Designing an antibody Fv against a four-helix bundle copper-binding protein

The target is a four-helix bundle copper-binding protein from Bacteroidota. The site spans neighbouring helices and an acidic connecting loop.

Target sequence: MNQTHQHDNSQNKDLLSILAQCADECDTCFDACLDNERTDALTKAIRLCRDCAKICRVTASFVASNSEVAKQVVSLCADICKKCAEVCSQDTDIEKETMHCAKICRDCEEACRSYK

Starting design: VH: QVQLQQSDAELVKPGASVKISCKASGYTKTYYFMHWVKQKPEQGLEWIGYIILGSGWTKYNEKFKGKATLTADKSSSTAYMQLNSLTSEDSAVYFCKMDPVDYWGQGTTLTVSS VL: DIVMTQSQKFMSTSLGNRVSVTCKASQNVYNMLAWFQQKPGQSPKTLIYSASKRASGVPDRFTGSGSGTDFTLTINNVQSEDLAEYFCQQLNSSEDTFGGGTKLEIK

A model of the two together, with the target as the first chain:
Amino acid sequence: MNQTHQHDNSQNKDLLSILAQCADECDTCFDACLDNERTDALTKAIRLCRDCAKICRVTASFVASNSEVAKQVVSLCADICKKCAEVCSQDTDIEKETMHCAKICRDCEEACRSYK
Amino acid sequence: QVQLQQSDAELVKPGASVKISCKASGYTKTYYFMHWVKQKPEQGLEWIGYIILGSGWTKYNEKFKGKATLTADKSSSTAYMQLNSLTSEDSAVYFCKMDPVDYWGQGTTLTVSS
Amino acid sequence: DIVMTQSQKFMSTSLGNRVSVTCKASQNVYNMLAWFQQKPGQSPKTLIYSASKRASGVPDRFTGSGSGTDFTLTINNVQSEDLAEYFCQQLNSSEDTFGGGTKLEIK
Repeated sequence: MNQTHQHDNSQNKDLLSILAQCADECDTCFDACLDNERTDALTKAIRLCRDCAKICRVTASFVASNSEVAKQVVSLCADICKKCAEVCSQDTDIEKETMHCAKICRDCEEACRSYK
Repeated sequence: QVQLQQSDAELVKPGASVKISCKASGYTKTYYFMHWVKQKPEQGLEWIGYIILGSGWTKYNEKFKGKATLTADKSSSTAYMQLNSLTSEDSAVYFCKMDPVDYWGQGTTLTVSS
Repeated sequence: DIVMTQSQKFMSTSLGNRVSVTCKASQNVYNMLAWFQQKPGQSPKTLIYSASKRASGVPDRFTGSGSGTDFTLTINNVQSEDLAEYFCQQLNSSEDTFGGGTKLEIK
């Protein structure tokens, strides 16, 4: 019987959900920044949103498969989400759209830090 | 010029449910956050949660989980908040607020009286 | 969750003076901080977003400063129409939270 797997699934579902939302929000922010008239001022945010979306999706795969290395991947994801949030929230010339990416990335970082 | 038009004031009995609407106009993008905020007389502002128009993703203040349900209709740019199991503590003015453009609705007064 | 503290509930001043409203976050919120004005009987109006950027149509006498945990809204050359409550809001965490508000009275 696989009862121990059932006890882990609800915690993983919450993390998998925020990882998916963070990836989608980061892609949305990436696209919005490219449409901005000040794209040159947003280069750092653009690159971090791209990276954050990638790591969130990869991390979801490791978590969903109960990988032996999921904890290490989740920790890296947390670090990247933190950096993305900081860049999206620090530049006063950034469009208002990046503030929402920062918000979701903070949520994702907190969720990743809680992973056991 | 973005405008957020909220539905009219409500007078309801305890135990009932109510659904408050917030319609956005004058904004051409279909992806934005709609926040809901509660203000009781003589008290500050409480954040209830947000819904993302576009994806339907929601986030709630823990205090309001089970009390409030946020939904949206993307085609009409209208967000909704349903409040359940109303008590006198739910009597307040409720605001919607759009991000990223930082516009506030005019408020909807809810009075719950026996 | 992140607690936003506005230690001064009331402030009183005279026309033309300079006042500073403070807001302290219980943890780092970067520049994810907004200031709102609510005049009696009205809905809130955004004054400052991203800690220091004025919203459209907000007079130059309103300035925001600070980052991290300590934030200040400064009102220079106070006018009679500035009679209002001012509150901050952090937008960094999953739960947005407001400061308790500061009511500005004009003698």

All structures and outcomes here come from computer prediction, with nothing measured at the bench. Binder residues carry H: for the heavy chain or L: for the light chain, and target residues have no prefix. Numbering is sequential along each chain.

1. Q: In the starting design, H:Phe33 rests against Glu25, His100 and Ile104, while H:Ser55 grazes Gln21. What does H:p.Phe33Asp/H:p.Ser55Asn do? A: It gives a far better predicted binder, which becomes the current lead. H:Asp33 hydrogen-bonds to His100, H:Asn55 bonds to the Ser17 backbone, and H:Lys59 gains a salt bridge with Glu110. A small polar partner may suit the histidine better than a phenyl ring, though neither substitution is tested alone.

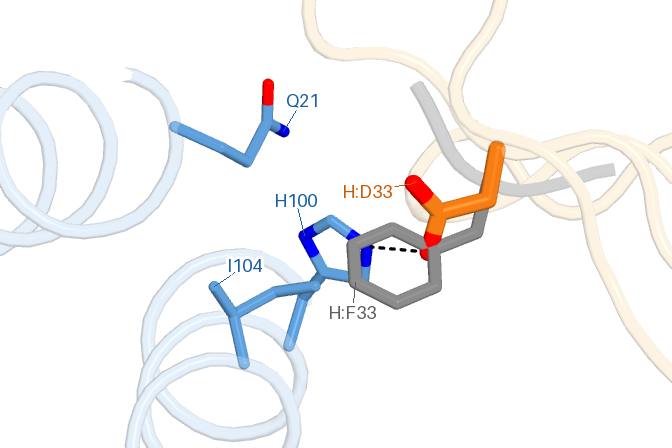
H:p.Phe33Asp near Gln21, His100 and Ile104, with the old side chain in gray (overlaid on the new pose), the new in orange and target residues in blue. In every panel, a dashed line is a polar contact in that particular model; only those that persist from model to model count as bonds in the text.

2. Q: H:Asn55 bonds to the Ser17 backbone, and L:Tyr30 lies against Ser89 and Gln90. How does H:p.Asn55Phe/L:p.Tyr30Phe fare? A: By the model, it is far less likely to bind. H:Phe55 meets Ala20 and Gln21 instead, and L:Phe30 keeps only Gln90. Neither new side chain can hydrogen-bond, which probably suits these polar spots poorly.

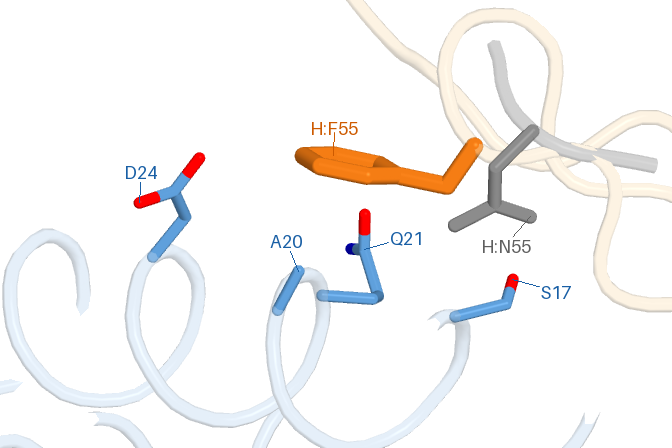
H:p.Asn55Phe beside Ser17, Ala20, Gln21 and Asp24.

3. Q: H:Asp102 brushes Lys96, and L:Ser50 hydrogen-bonds to the Ile94 backbone in the target's loop. What follows from H:p.Asp102Leu/L:p.Ser50Asn? A: A much poorer predicted binder results. The model cannot place it reliably, so no contacts are available to explain the drop.

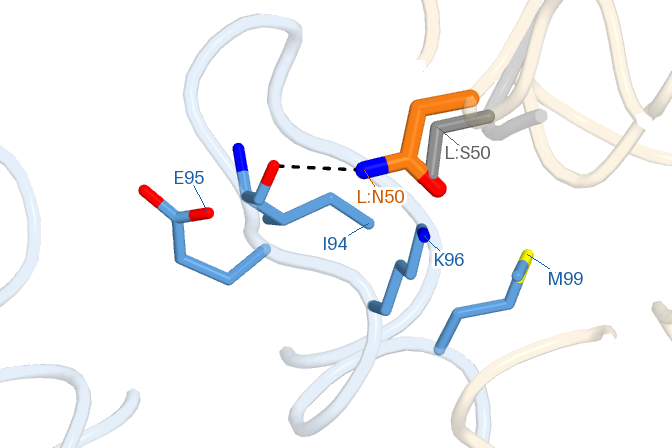
L:p.Ser50Asn with Ile94, Glu95, Lys96 and Met99.

4. Q: H:Tyr31 bonds through its backbone to Gln21, H:Asn55 bonds to Ser17, and L:Lys53 forms salt bridges with Asp93 and Glu95. What about H:p.Tyr31Leu/H:p.Asn55Gln/L:p.Lys53Tyr? A: This variant is a poorer predicted binder. H:Leu31 and H:Gln55 still reach Gln21 and Ser17, respectively. L:Tyr53 hydrogen-bonds to Asp93 but offers the acidic loop no positive charge, a plausible cost.

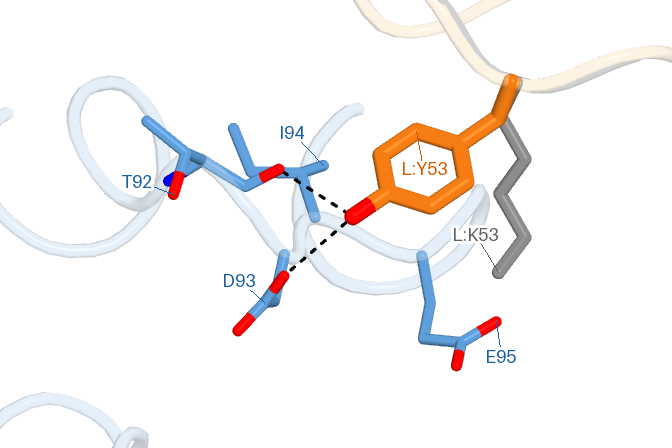
L:p.Lys53Tyr beside the loop from Thr92 to Glu95.

5. Q: H:Asp33 both touches and hydrogen-bonds to His100, as H:Asn55 does with Ser17. How does H:p.Asp33Ser/H:p.Asn55Ser compare? A: The model finds it less likely to bind. H:Ser33 keeps the hydrogen bond without the packing, and H:Ser55 bonds to Gln21 instead. Serine may be too short at one or both positions.

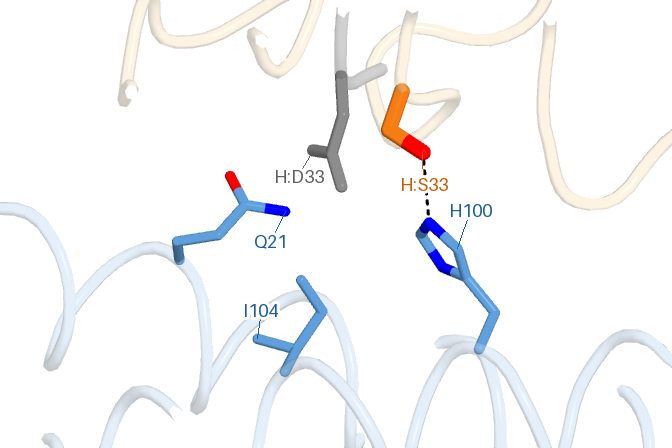
H:p.Asp33Ser with Gln21, His100 and Ile104.

6. Q: H:Pro100 sits against His100, L:Ser50 bonds to Ile94, and L:Lys53 pairs with Asp93 and Glu95. What does H:p.Pro100Asn/L:p.Ser50Asn/L:p.Lys53Arg bring? A: Binding is far less likely in the model, which again finds no dependable placement. The L:Asn50 shared with variant 3 is a suspect, perhaps crowding the loop, but is never tested alone.

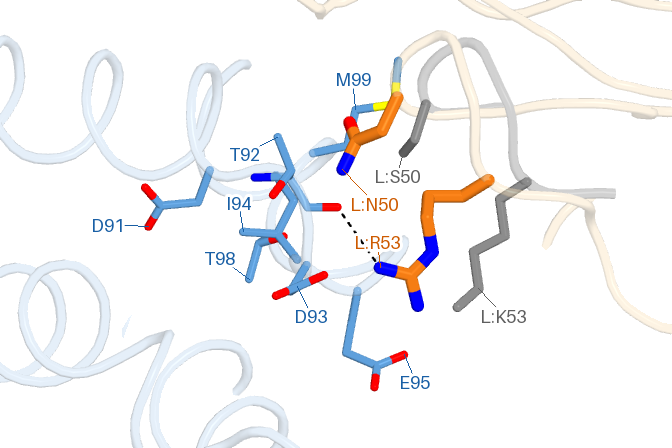
L:p.Ser50Asn/L:p.Lys53Arg near Asp91 to Glu95, Thr98 and Met99.

7. Q: H:Tyr50 hydrogen-bonds to Asp107, and L:Ser50 to the Ile94 backbone. What happens with H:p.Tyr50Glu/L:p.Ser50Val? A: The result is a poorer predicted binder. H:Glu50 gains a salt bridge with Lys103 but sits near the negative Asp107, while L:Val50 trades the backbone bond for contact with Met99. Charge repulsion and the lost bonds could both contribute.

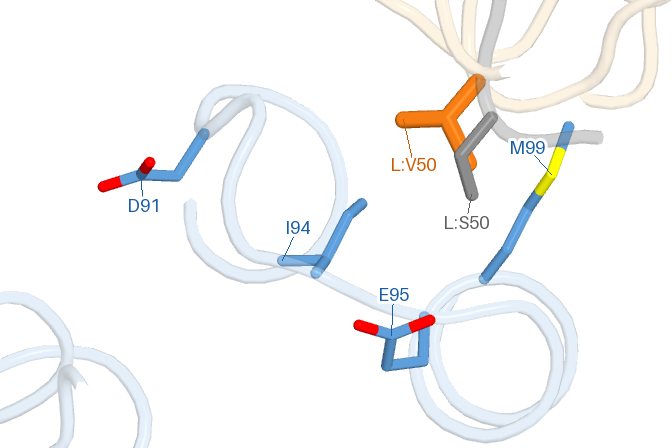
L:p.Ser50Val with Asp91, Ile94, Glu95 and Met99.

8. Q: H:Trp57 covers Asp14, Ser17, Ile18 and Asp107, and L:Tyr30 meets Ser89 and Gln90. How does H:p.Trp57Tyr/L:p.Tyr30Glu do? A: Predicted binding is about the same, so the current lead stays. H:Tyr57 loses Asp107 and a bond to the Asp14 backbone but covers the rest. L:Glu30 keeps both neighbours and hydrogen-bonds to Gln90. Largely preserved coverage may explain the tie.

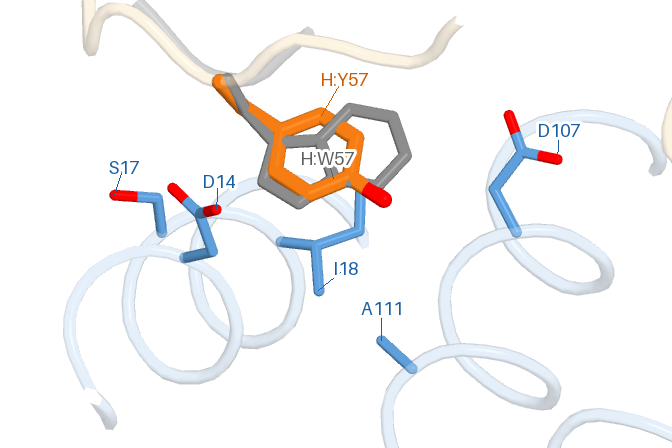
H:p.Trp57Tyr among Asp14, Ser17, Ile18 and Asp107.

9. Q: L:Ala55 has no lasting target contact, while L:Asn92 hydrogen-bonds to Arg106. What comes of L:p.Ala55Asp/L:p.Asn92Tyr? A: By the model, it is more likely to bind, and it becomes the current lead. L:Asp55 forms a salt bridge with Lys96, and L:Tyr92 holds Arg106 while adding a hydrogen bond to Glu86. Either gain could help, since each adds a complementary polar partner.

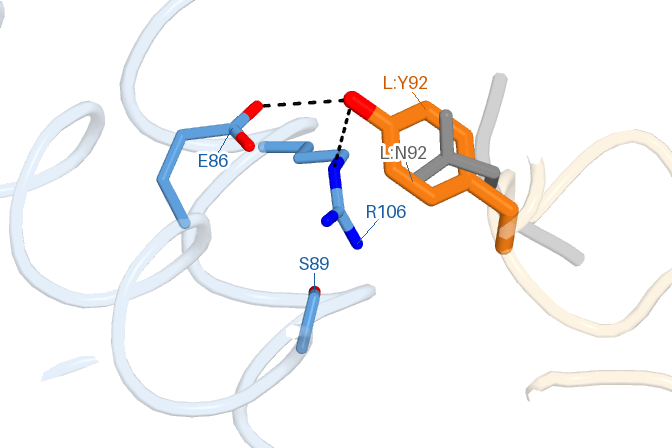
L:p.Asn92Tyr with Glu86, Ser89 and Arg106.

10. Q: H:Tyr31 leans on Gln21, H:Pro100 on His100 and L:Leu91 on Met99. What does H:p.Tyr31Ser/H:p.Pro100Leu/L:p.Leu91Phe do? A: It yields a better predicted binder and takes over as the current lead. H:Leu100 spans Met99, His100 and Lys103, L:Phe91 stays on Met99, and H:Ser31 only skims Gln21. Fuller hydrophobic packing by the two CDR3 loops is a likely reason, though the three substitutions are not separated.

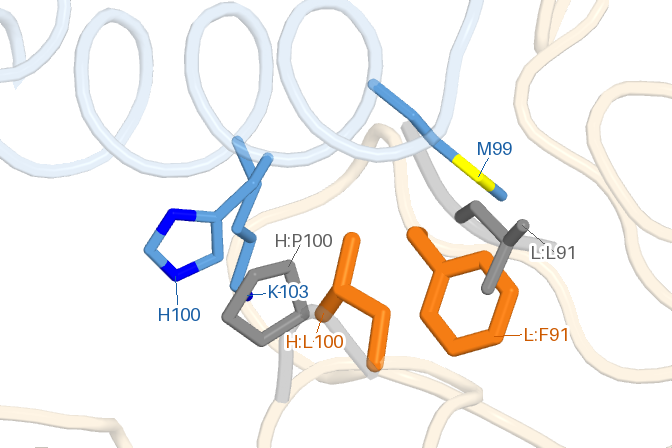
H:p.Pro100Leu/L:p.Leu91Phe near Met99, His100 and Lys103, with the old binder overlaid on the new pose.

11. Q: Framework residue L:Tyr49 lies along Glu95, Lys96 and Met99, L:Asp55 pairs with Lys96, and L:Ser94 grazes Lys103, Asp107 and Glu110. What about L:p.Tyr49Phe/L:p.Asp55Asn/L:p.Ser94Tyr? A: The model sees little difference, and the current lead stands. L:Phe49 keeps the same neighbours, L:Asn55 hydrogen-bonds to Lys96, and L:Tyr94 hardly engages. The L:Tyr49 hydroxyl seems dispensable, and a neutral partner may serve Lys96.

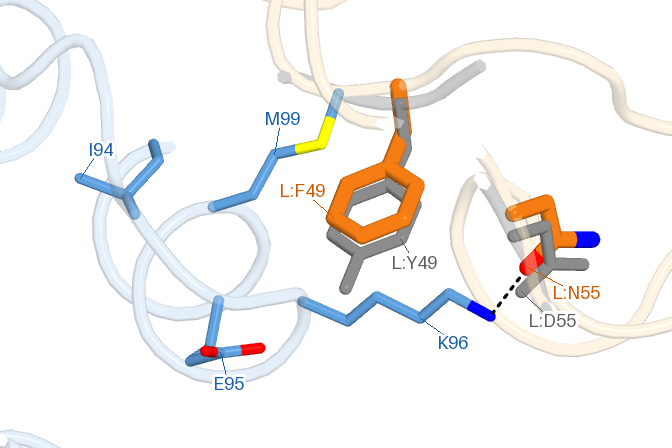
L:p.Tyr49Phe/L:p.Asp55Asn beside Ile94, Glu95, Lys96 and Met99.

12. Q: H:Asn55 bonds to Ser17, H:Asp102 brushes Lys96, and L:Tyr49 touches Glu95, Lys96 and Met99. How does H:p.Asn55Ser/H:p.Asp102Phe/L:p.Tyr49Trp fare? A: It is a far poorer predicted binder. H:Ser55 loses the bond, H:Phe102 finds no stable partner, and L:Trp49 loses Glu95. Variant 3 also makes H:Asp102 hydrophobic, so this aspartate may matter more than its faint contact suggests.

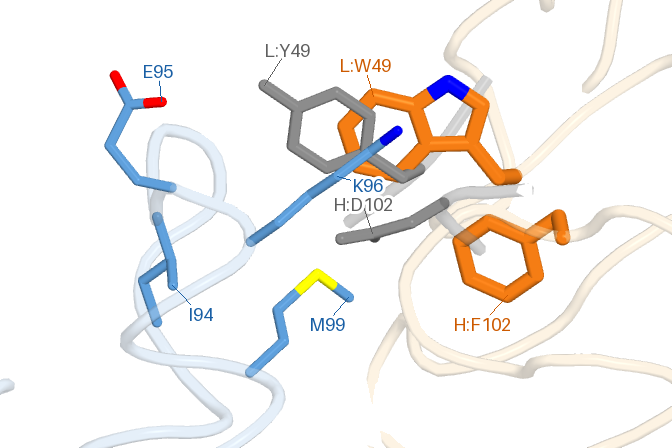
L:p.Tyr49Trp/H:p.Asp102Phe with Ile94, Glu95, Lys96 and Met99.

13. Q: H:Val101 rests on Lys96, and L:Leu33 just reaches Met99. What follows from H:p.Val101Glu/L:p.Leu33Gln? A: Binding becomes less likely, by the model. Neither new residue holds a target contact, and H:Leu100 shifts from Met99 and Lys103 to Lys96. The glutamate may unsettle CDR-H3 instead of pairing with the lysine.

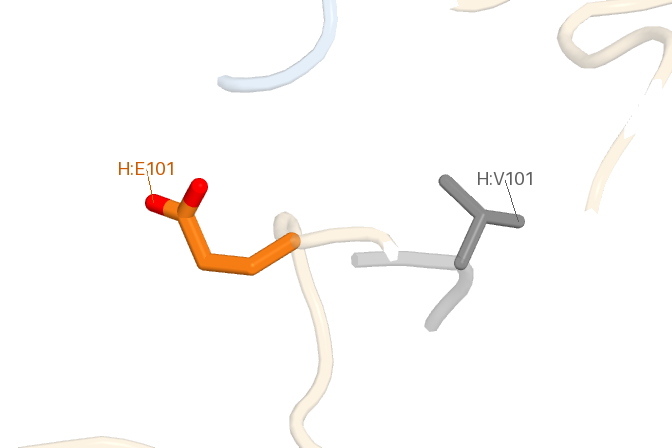
H:p.Val101Glu, with the old binder overlaid on the new pose and no target residue near enough to draw.

14. Q: H:Asp33 bonds to His100, H:Tyr50 touches Lys103 and bonds to Asp107, and H:Asn55 bonds to Ser17. What does H:p.Asp33Tyr/H:p.Tyr50Val/H:p.Asn55Ser bring? A: The model rates it much less likely to bind. H:Tyr33 spreads over His100, Lys103 and Ile104 and bonds to Asp107, but H:Val50 loses touch and H:Ser55 nearly does. The lost hydrogen bonds probably outweigh the new contacts.

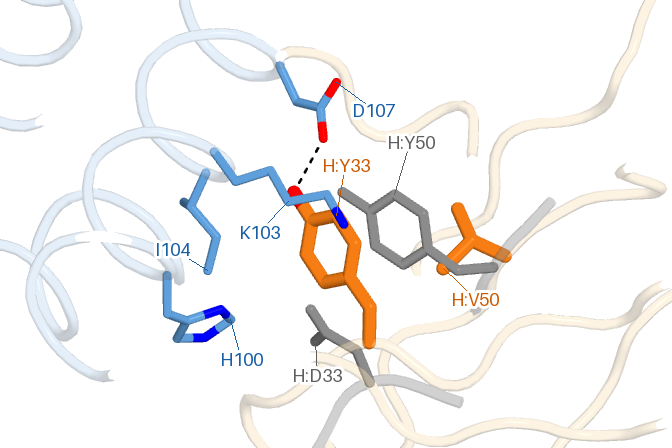
H:p.Asp33Tyr/H:p.Tyr50Val near His100, Lys103, Ile104 and Asp107.

15. Q: L:Tyr30 covers Glu86, Ser89 and Gln90, while L:Met32 nestles among Ser89, Met99, Ala102 and Lys103. How does L:p.Tyr30Glu/L:p.Met32Gln compare? A: It makes a poorer predicted binder. L:Glu30 gains a salt bridge with Arg106, and L:Gln32 bonds to the Met99 backbone but loses Ala102 and Lys103. Since variant 8 tolerates L:Glu30 on an earlier lead, losing the nonpolar methionine is the likelier cause.

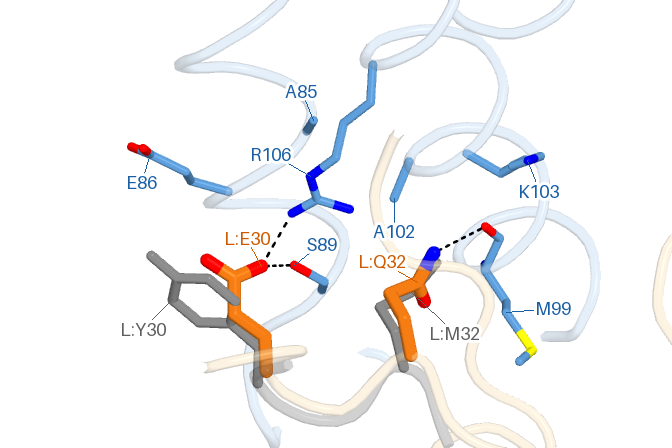
L:p.Met32Gln/L:p.Tyr30Glu with Glu86, Ser89, Met99, Ala102, Lys103 and Arg106.

16. Q: H:Asn55 bonds to Ser17, and H:Trp57 covers Asp14, Ser17, Ile18 and Asp107. What happens with H:p.Asn55Val/H:p.Trp57Phe? A: The prediction is essentially unchanged, and the current lead remains. H:Val55 still touches Ser17, and H:Phe57 keeps Asp14 and Ile18. A compact fit against Ser17 may therefore matter more than the hydrogen bond itself.

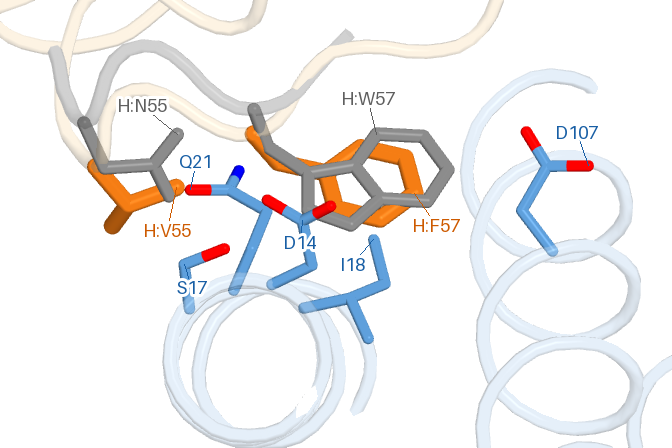
H:p.Trp57Phe/H:p.Asn55Val among Asp14, Ser17, Ile18, Gln21 and Asp107.

17. Q: L:Tyr92 lies against Ser89 and Arg106, and L:Ser94 skims Lys103, Asp107 and Glu110. What comes of L:p.Tyr92Leu/L:p.Ser94Arg? A: This variant is less likely to bind, by the model. L:Leu92 keeps Arg106 but loses Ser89, while L:Arg94 forms a salt bridge with Glu110. That bridge apparently cannot offset the lost ring and the contacts that loosen elsewhere.

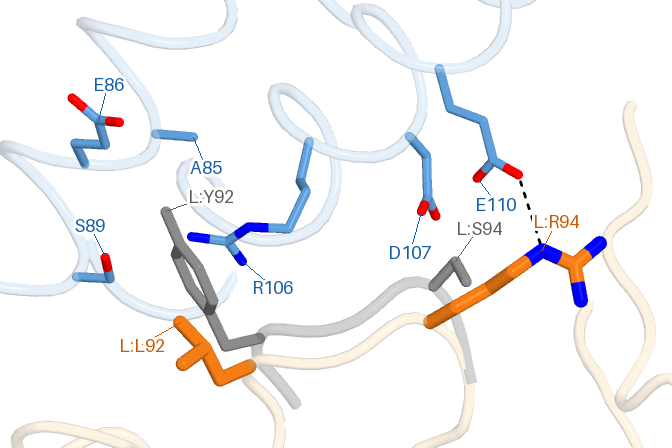
L:p.Tyr92Leu/L:p.Ser94Arg beside Glu86, Ser89, Arg106, Asp107 and Glu110.

18. Q: H:Ser31 and L:Leu33 make only glancing contact, with Gln21 and Met99 respectively. What does H:p.Ser31Asp/L:p.Leu33Arg do? A: It is about equally likely to bind in the model and is not carried forward. Both contacts stay marginal, and Asp93 trades its salt bridge with L:Lys53 for bonds to the CDR-L2 backbone. Tolerance of L:Arg33 suggests that H:Glu101 is the greater problem in variant 13.

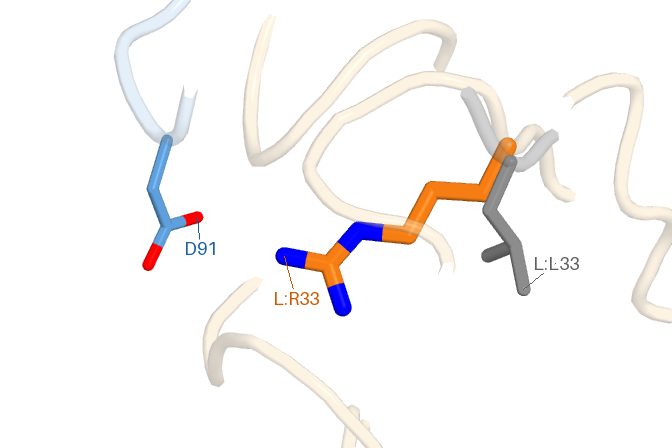
L:p.Leu33Arg with Asp91.

The best design overall is variant 10, which also carries the substitutions of variants 1 and 9. It is a far better predicted binder than the starting design, and its interface is modelled with confidence.

Final design: VH: QVQLQQSDAELVKPGASVKISCKASGYTKTSYDMHWVKQKPEQGLEWIGYIILGNGWTKYNEKFKGKATLTADKSSSTAYMQLNSLTSEDSAVYFCKMDLVDYWGQGTTLTVSS VL: DIVMTQSQKFMSTSLGNRVSVTCKASQNVYNMLAWFQQKPGQSPKTLIYSASKRDSGVPDRFTGSGSGTDFTLTINNVQSEDLAEYFCQQFYSSEDTFGGGTKLEIK

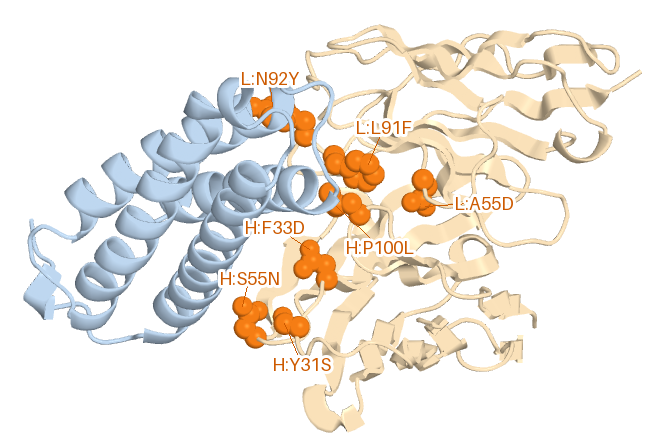
The final complex, with the target pale blue, the binder pale orange and side chains that differ from the start as orange spheres.

At the centre of this site, the predictions favor hydrophobic side chains around Met99: H:Leu100, L:Phe91, L:Met32 and tyrosine or phenylalanine at L:49, with H:Val101 against nearby Lys96. Around that core they favor matched polar partners, namely H:Asp33 for His100, H:Tyr50 for Asp107, L:Lys53 for Asp93 and Glu95, and aspartate or asparagine at L:55 for Lys96. H:Lys59 and L:Asp96 add modelled salt bridges but are never varied. At the edges, the preferred designs have aromatic rings at H:57 and L:92, asparagine or valine at H:55, and a small serine at L:50.

Because every variant combines substitutions, the cautions are inferences. The predictions argue against enlarging L:Ser50, making H:Asp102 hydrophobic, placing an acid beside Asp107, or making L:Met32 or H:Val101 polar. They also suggest that a new salt bridge is a poor trade when it comes at the expense of established packing.